Reading substitutions in a minibinder for calcium binding protein 39

The target is calcium binding protein 39, from Tetrapoda, possibly a single domain of it: MNPVEEFNDQTDNLVNVQLLLGELLLDRHNFTIMTKYISKPENLKLMMNLLRDKSRNIQFEAFHVFKVFVANPNKTQPVLDILLKNQSKLIEFLSKFQNDRTEDEQFNDEKTYLVKQIRDLKRPAQQDA

The starting binder has 80 residues: SAVRRLRRFARILLAEVKKLPDSPRKNIIIRFLEPALEFADDLERYLRRVGRRGRRRGRRGGRRFRFLALVRRLRRRRRR

The predicted pose of the binder on its target:
């Protein structure tokens, strides 16, 4: 069986980096270093860009990093600001994100969870409407 | 180890991507890889300091299970 991944040298390498980063961020032993990574707004912006990469595999692996930023209850102000500024766009984007993965119950549950978390975000000083 | 593999893949990819013609995607990849390498370096330094133990417990759940456990841990770690 000859796998097709050979045609995607650079994409495969990027997928591997994304996958390993996501797995390491989710390891409970790495909590302290994970919180440092997700405190930086530059890293959030980069994940949001990779969610729209032309490769579906890059998009999917970026989602598994992005979800950690959203789930963090102790977001730094710059991270929170990015999510609030893009709140409506993110909700719409996630509701349509890779919906053809109908059989992946975990992924679909996580999308639902993230949409709810983003919808419930609020700033201490309630912003204008 | 997973962190050494992360660093190796990121260094190889960074070197190759830097050779490509400039493009928005090239810039995004480079700007992603530099913090990923910093994360790997920070993590190796931290793990070495805490004594190279309490690891190797394999991951028994899928990504969702580990994510839910992380959410609970994040909620308990209130600011100090």
């Amino acid at each position: 069986m000859n796998p097709v991944e050979e045609f995607n040298d650079q994409t495969d390498n990027l997928v591997n980096v994304q996958l390993l980063l996501g797995e390491l961020l989710l390891d409970r032993h790495n909590f302290t270093i994970m919180t440092k990574y997700i405190s930086k707004p530059e890293n959030l912006k980069l994940m949001m860009n990779l969610l729209r990469d032309k490769s579906r595999n890059i998009q999917f692996e970026a989602f598994h990093v992005f979800k950690v930023f959203v789930a963090n209850p102790n977001k730094t102000q710059p991270v929170l600001d990015i999510l609030l500024k893009n709140q409506s766009k993110l909700i719409e984007f996630l509701s349509k994100f890779q919906n053809d993965r109908t059989e992946d119950e975990q992924f679909n549950d996580e999308k639902t969870y993230l949409v709810k978390q983003i919808r419930d975000l609020k700033r201490p000083a309630q912003q204008d409407a | 180890s997973a962190v050494r593999r992360l660093r190796r893949f990121a260094r190889i990819l960074l070197a190759e991507v830097k050779k490509l013609p400039d493009s928005p995607r090239k810039n995004i990849i480079i700007r992603f890889l530099e913090p990923a390498l910093e994360f790997a370096d920070d993590l190796e330094r931290y793990l070495r300091r805490v004594g190279r133990r309490g690891r190797r417990r394999g991951r028994r759940g899928g990504r969702r299970f580990r994510f839910l456990a992380l959410v609970r841990r994040l909620r308990r770690r209130r600011r100090r």

The site is mostly helical. The binder's first two helices cover a hydrophobic strip that includes target L14, V17, L20, L21, L24 and I33, bordered by the charged K36, K40 and D53. Its third helix lies near target F31, P73 and Y113. All structures and binding effects described here are predicted by computation; none has been measured. Each mutant is made from the current lead, at first the starting binder, and compared with it.

Problem. What follows from R55->A in a binder loop, with R64->D and R75->F in the third helix?

Solution. The mutant comes out behind in the prediction. Binder R64 forms a salt bridge with target D109, whereas D64 lies against target F31. Binder F75 leaves the edge of target P73 for K67, A71, E110 and Y113, where binder F67 sits in the lead. Position 55 makes no lasting contact. Charge reversal and competition for that pocket are both plausible costs.

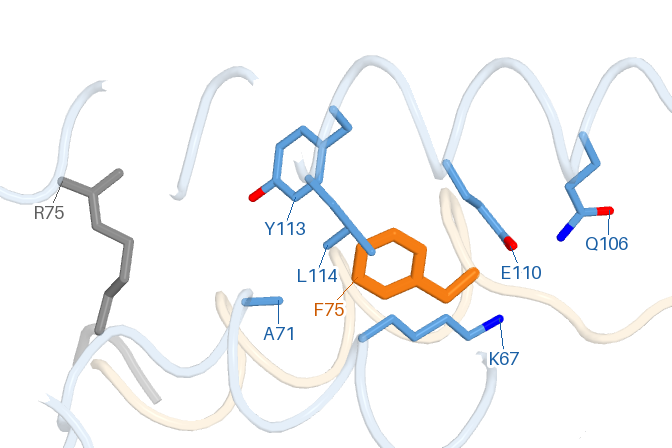
R75->F near target K67, A71, E110 and Y113, with the old binder overlaid on the new pose, the old side chain gray, the new one orange and target residues blue. In every panel, a dashed line is a polar contact in that particular model; the text goes by what most predictions agree on, which may be fewer bonds.

Problem. How does the binder fare with F39->Y in the second helix, plus R66->Q and R75->Q in the third?

Solution. These substitutions are expected to hurt, and the model cannot place the mutant reliably. In the lead, both arginines only graze the target, while binder F39 nestles among target L21, L24, L25, I33 and Y37. A hydroxyl may be hard to bury there.

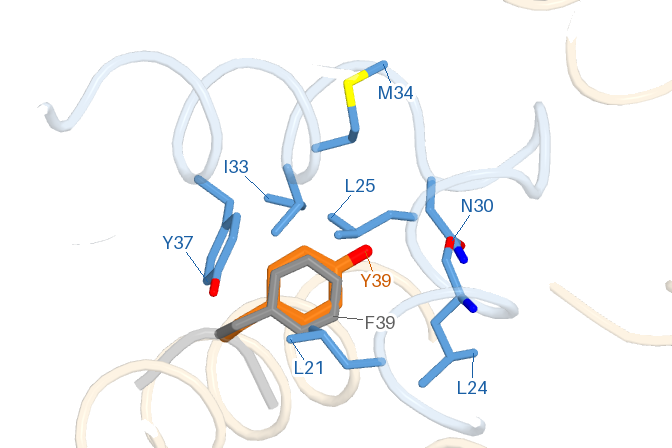
F39->Y beside target L21, L24, L25, I33 and Y37.

Problem. What about A2->L and E16->A in the first helix, with R56->A in a loop?

Solution. This mutant comes out ahead in the prediction and becomes the current lead, carrying all three substitutions forward. Binder L2 reaches target L20 as well as L24, and binder V3 also meets L24. Binder A16 settles against target Q10, which the glutamate only brushed; position 56 stays clear. Better hydrophobic coverage may explain the gain, though no substitution is isolated. The third helix also sits differently, with binder F67 and R64 now against target F31.

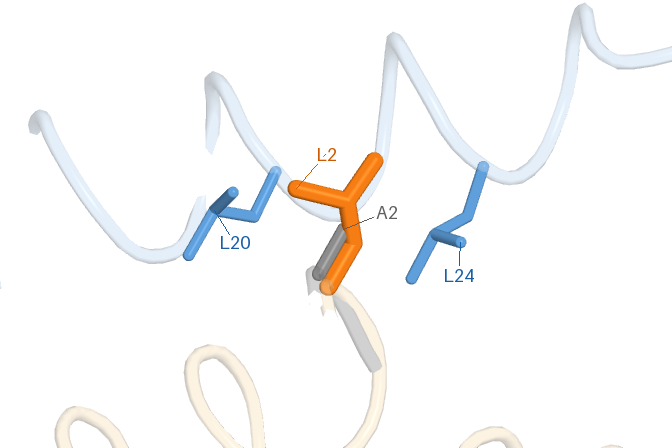
A2->L beside target L20 and L24.

Problem. The second helix receives I28->W and F32->S. What happens?

Solution. The pair is predicted to be neutral, and the lead stands. Binder F32 gives up a broad patch of target L14, V17, Q18, L21, M47 and L50, and position 28 leaves target N49 and L50. Both new residues touch target L46 instead. The contacts do not explain this tolerance well, though a salt bridge from binder R64 to target D109 may compensate.

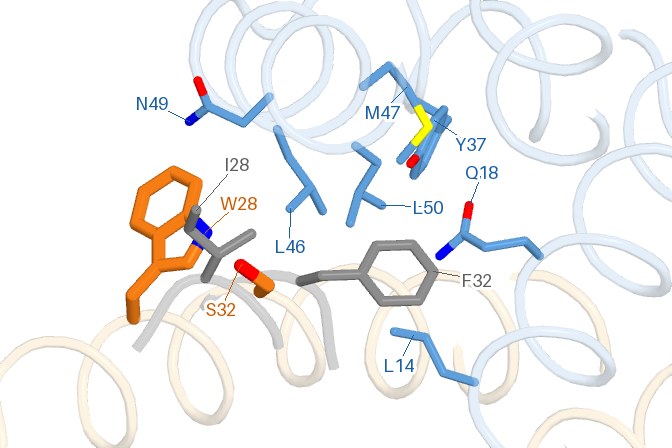
F32->S and I28->W near target L14, Q18, L46 and L50.

Problem. What is the effect of A36->M in the second helix and R63->Y in the third?

Solution. The prediction is essentially unchanged, so neither is kept. Binder M36 reaches target L21 and Y37, where alanine only skimmed V17. Binder Y63 rests on target F31, P73 and N74 and hydrogen bonds to N72. Losses may offset these gains, since binder F39 leaves target L24 and binder D42 leaves target I33.

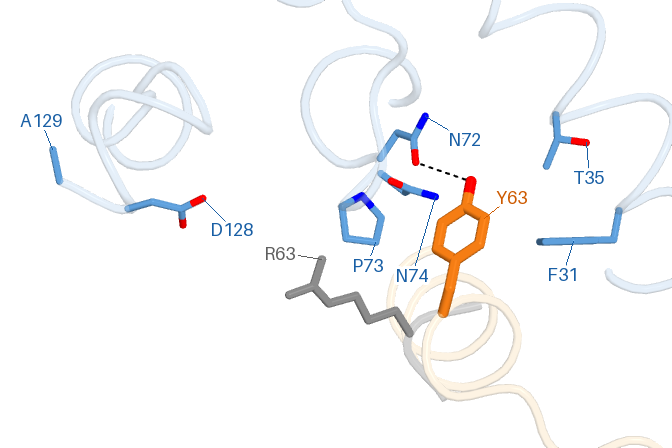
R63->Y beside target F31, N72, P73 and N74.

Problem. Consider R25->K in the second helix, with V71->K and R75->F in the third. How do they compare?

Solution. The mutant is much less likely to bind, by the model. Binder K25 preserves the contact with target F7 and the salt bridge to D53. Binder K71 loses the valine's contact with target L26, and binder F75 lands on target Y113. With the bridge intact, the third-helix changes seem the likelier cause.

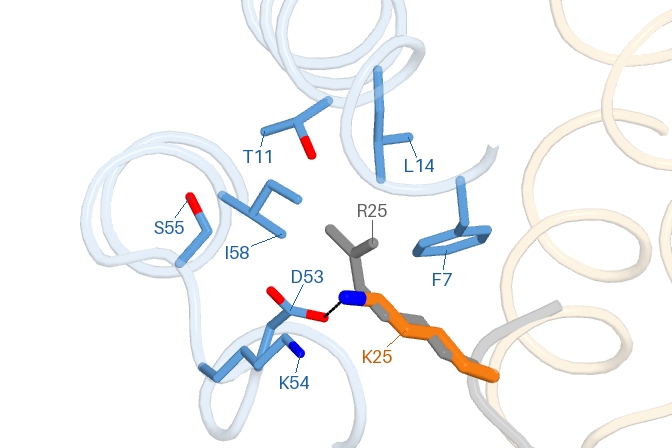
R25->K beside target F7, D53 and K54.

Problem. What if R25->Q is combined with R63->K and F67->Y in the third helix?

Solution. The combination is predicted to be strongly deleterious, and no dependable pose emerges. Glutamine cannot replace binder R25's salt bridge to target D53, and tyrosine adds a hydroxyl where binder F67 meets target F31, M34 and I38. Either could matter; binder R63 has only a marginal contact to lose.

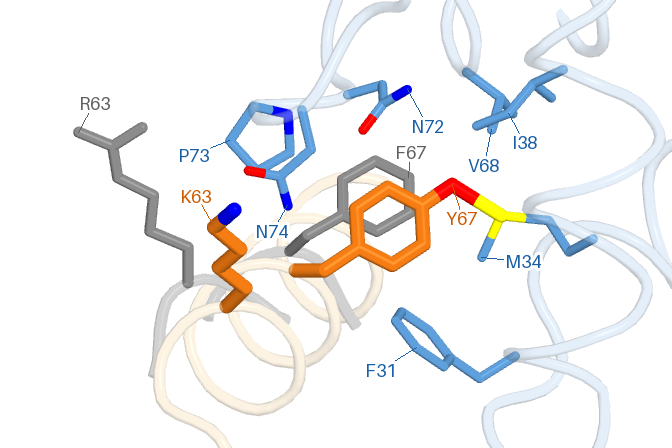
F67->Y and R63->K near target F31, M34, I38 and P73.

Problem. How does L13->N in the first helix fare alongside R64->E?

Solution. The pair is computed to be unfavorable. Binder L13 spans target Q10, N13 and L14, but asparagine retains only target N13. Binder E64 stays against target F31, as the arginine did. Lost nonpolar cover over target L14 is a reasonable explanation, though the charge reversal may contribute.

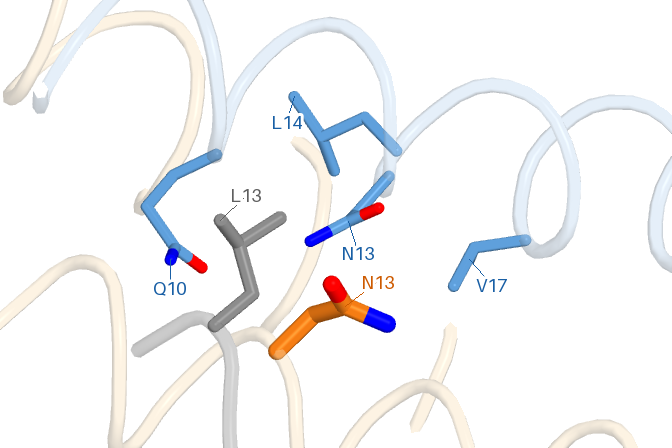
L13->N beside target Q10, N13, L14 and V17.

Problem. What does the model make of L6->N in the first helix with F39->Y?

Solution. The mutant falls far behind in the prediction, with its placement left uncertain. In the lead, binder L6 covers target V17, L20 and L24, and binder F39 shares L24. Both substitutions bring polar groups to this oily surface, which probably disfavors burial.

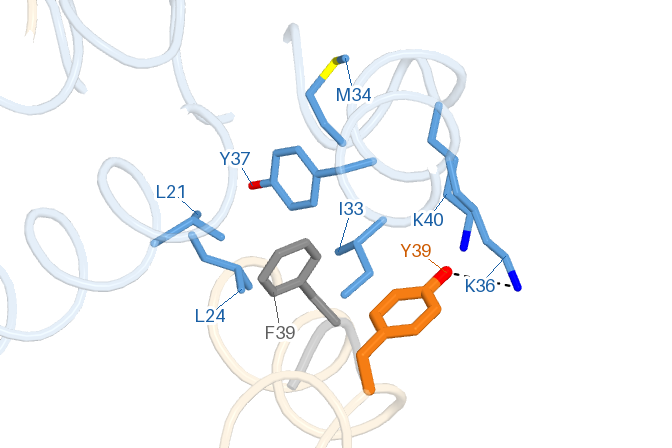
F39->Y near target L21, L24, I33 and Y37.

Problem. What comes of F32->R and E38->A, both in the second helix?

Solution. They are expected to hurt badly, and the complex cannot be modelled with confidence. Binder A38 cannot keep the glutamate's salt bridge to target K40, while binder R32 brings charge to the patch around target L14 and L50. Since serine was tolerated at 32 alongside W28, the added charge or lost bridge may matter more than the missing ring.

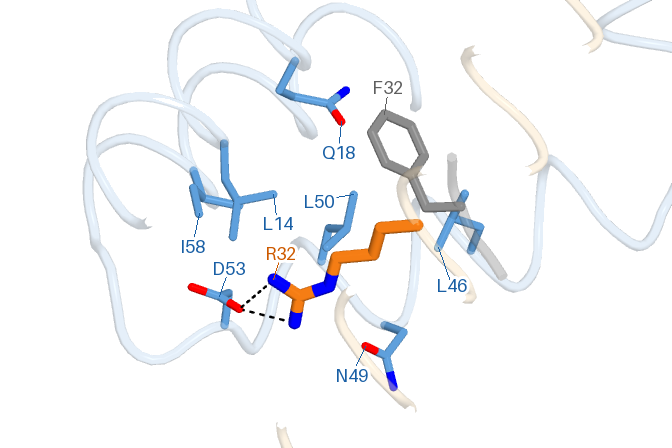
F32->R near target L14, Q18, L46 and L50.

Problem. Take I28->L in the second helix and F67->N in the third. Which way does the prediction go?

Solution. This mutant is less likely to bind, by the model. Binder L28 keeps the contacts with target N49 and L50. Binder N67, however, holds only target P73 from the phenylalanine's pocket, and the pose moves. A small polar side chain probably anchors the third helix poorly.

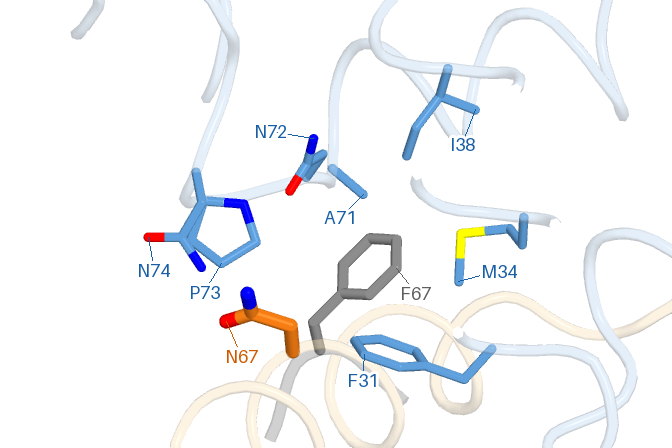
F67->N near target F31, M34, I38 and P73.

Problem. What happens when L13->V joins L70->A in the third helix?

Solution. The effect is predicted to be neutral, and neither is carried forward. Binder V13 loses target Q10 but still covers N13 and L14. Binder position 70 leaves target Y113 and just brushes L26, while binder K19 gains a salt bridge to target E6. Valine seems to retain enough nonpolar bulk.

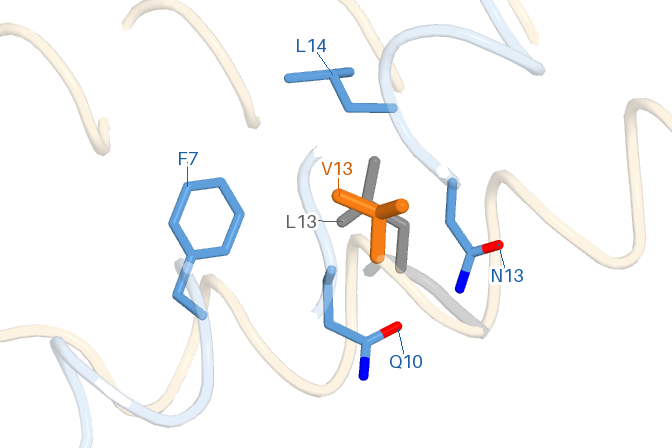
L13->V beside target Q10, N13 and L14.

Problem. How do L6->Y and the loop substitution R53->K perform?

Solution. They are computed to be highly unfavorable. Binder Y6 keeps target V17, L20 and L24 and adds L21, but binder V3 loses target L24 and binder L33 loses target V17. Binder R73 also approaches the like-charged target R28. Position 53 makes no lasting contact, so the bulky ring may be disturbing its neighbors.

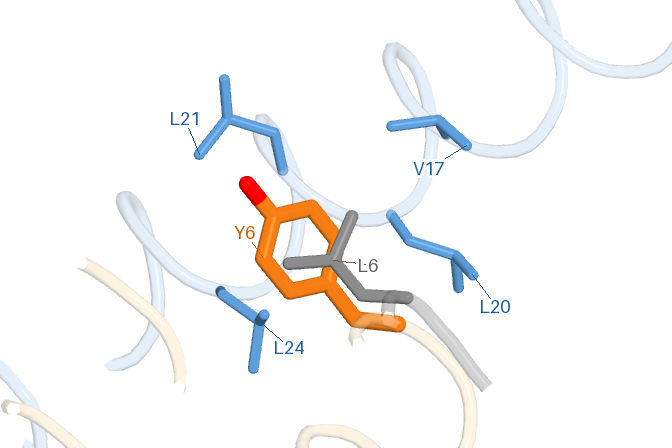
L6->Y beside target V17, L20, L21 and L24.

Problem. What is the result of L13->A, R63->A and V71->A together?

Solution. The mutant comes out well behind in the prediction. Binder A13 loses target L14 and scarcely reaches Q10 and N13. Binder A71 loses target L26, and binder A63 gives up a faint contact with target P73 and N74. The lost hydrophobic contacts probably add up.

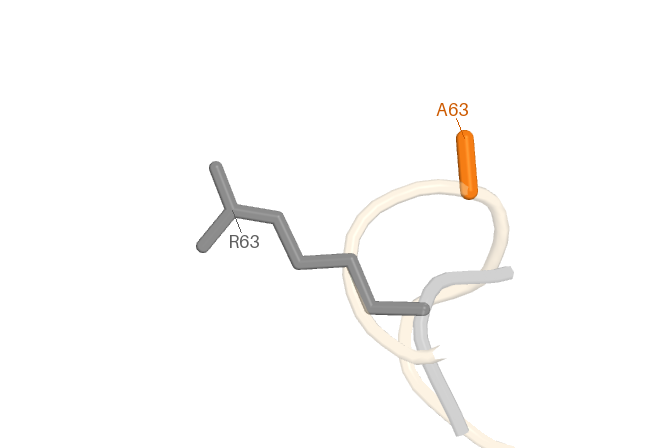
R63->A, with the old binder overlaid on the new pose and no target residue near enough to draw.

Problem. What about L2->Y in the first helix with R75->F in the third?

Solution. The pair is predicted to be deleterious. Binder Y2 keeps target L20 and L24 and adds E23, but binder V3 loses target L24. Binder F75 trades a faint contact with target L26 for P73. F75 finds a different partner in each mutant containing it, hinting that it unsettles the third helix, though it is never tested alone.

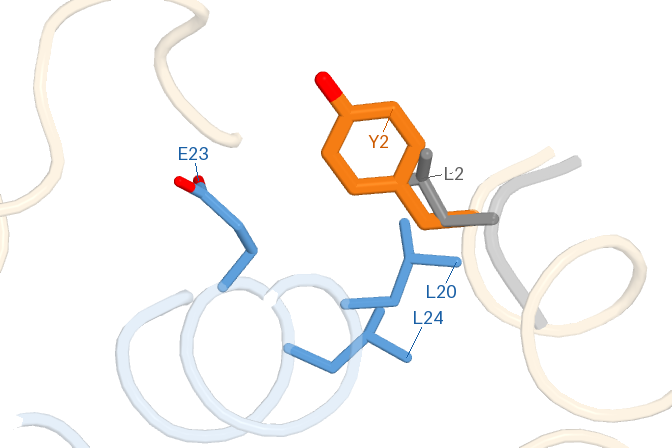
L2->Y beside target L20, E23 and L24.

Problem. How does the binder respond to V3->M in the first helix and L43->M in the second?

Solution. Predicted binding is far less likely, and no trustworthy pose is found. In the lead, both residues touch target L24, and binder L43 also meets target N30 and I33. Flexible methionines may fit this shared space poorly, but there are no new contacts to check.

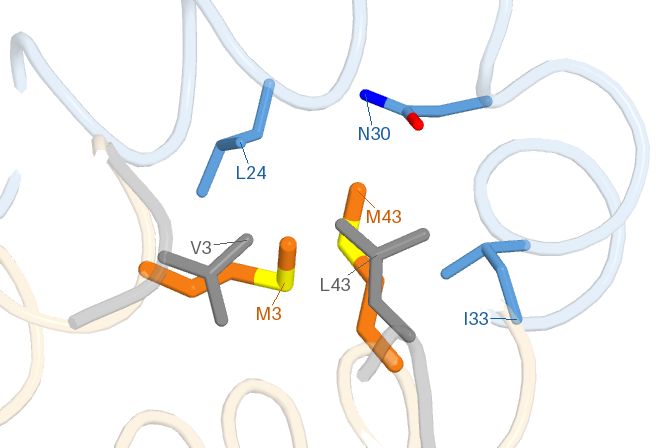
L43->M and V3->M near target L24, N30 and I33.

Problem. What follows from R53->Q and A56->E in a loop, with L74->D in the third helix?

Solution. The set is expected to hurt. Neither loop position holds the target before or after. Binder L74 lies against target K67 and E110, with a backbone hydrogen bond to K67; D74 merely grazes target Q106, and the binder shifts. Losing the leucine and bringing an acid near target E110 may both contribute.

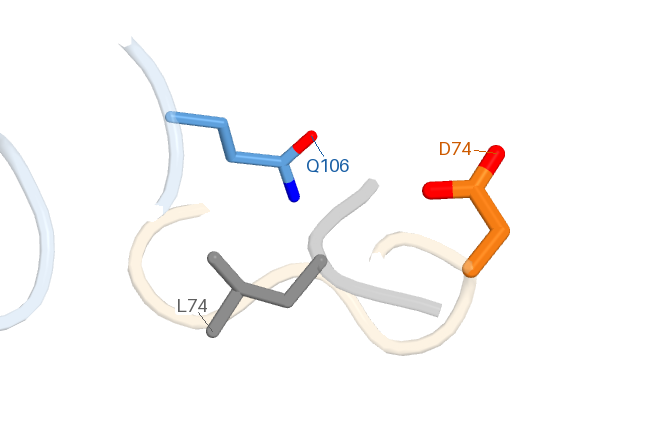
L74->D near target Q106, with the old binder overlaid on the new pose.

Problem. What is the effect of L47->R in the second helix and R72->D in the third?

Solution. The mutant comes out level in the prediction, and the lead is retained. Binder position 47 only skims the target, at H29 and N30 before and L24 and N30 after, while position 72 stays clear. Such peripheral positions can probably accommodate charge.

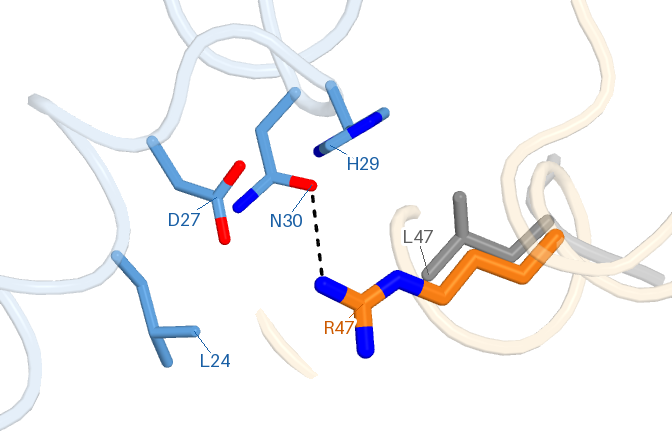
L47->R near target L24, H29 and N30.

Problem. How does P21->S in a loop fare with A36->V in the second helix?

Solution. The pair is predicted to be beneficial, and both enter the current lead. Binder position 21 has no lasting contact, and binder V36 lightly touches target L21 as well as V17. Elsewhere, binder R52 meets target H29 and binder R64 regains its salt bridge to target D109. The small local changes do not clearly explain the gain, although a looser loop or a snugger fit might.

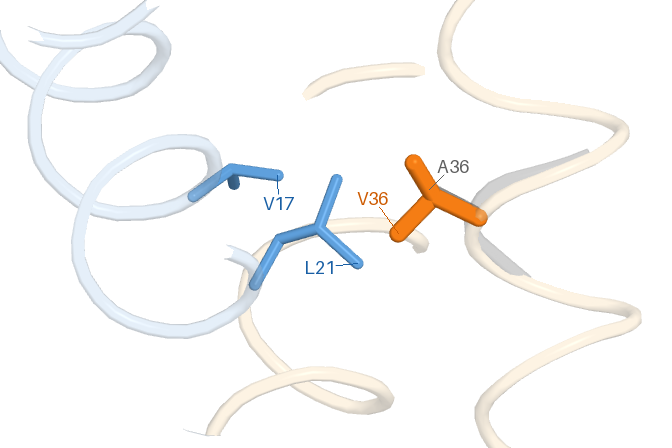
A36->V beside target V17 and L21.

The best design overall carries A2->L, E16->A, P21->S, A36->V and R56->A. It comes out far ahead of the start in the prediction, with a confidently modelled interface.

Its sequence is: SLVRRLRRFARILLAAVKKLSDSPRKNIIIRFLEPVLEFADDLERYLRRVGRRGRARGRRGGRRFRFLALVRRLRRRRRR

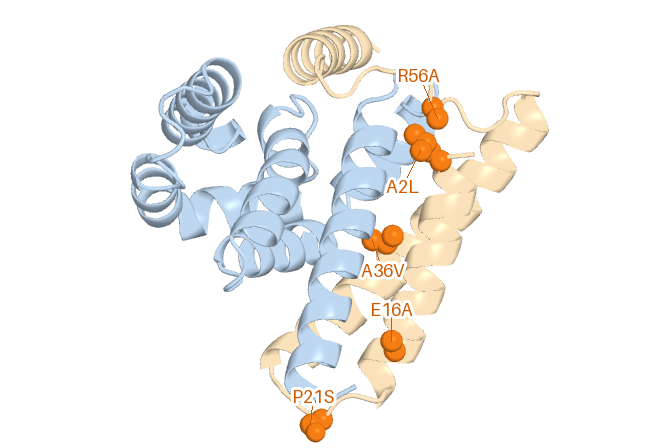
The whole final complex, with the target pale blue, the binder pale orange and side chains that differ from the start as orange spheres.

For this target, the predictions favor nonpolar cover of the strip from target L14 to I33. On the binder, that means leucine at 2, 6 and 43, leucine or valine at 13, phenylalanine at 39 and valine at 36. Binder F32 makes broad contact, although serine is tolerated alongside W28. At the rim, the favored design pairs binder R25, E38 and D42 with target D53, K40 and K36, respectively. The third helix varies in placement, but the favored designs keep F67, V71 and L74, and the best links binder R64 to target D109.

The predictions disfavor mutants with tyrosine at binder 2, 6, 39 or 67, asparagine at 6, 13 or 67, alanine at 13, arginine at 32, acids at 64 or 74, phenylalanine at 75, or paired methionines at 3 and 43. Because every mutant combines substitutions, these preferences remain inferences, and added contacts alone do not ensure better predicted binding.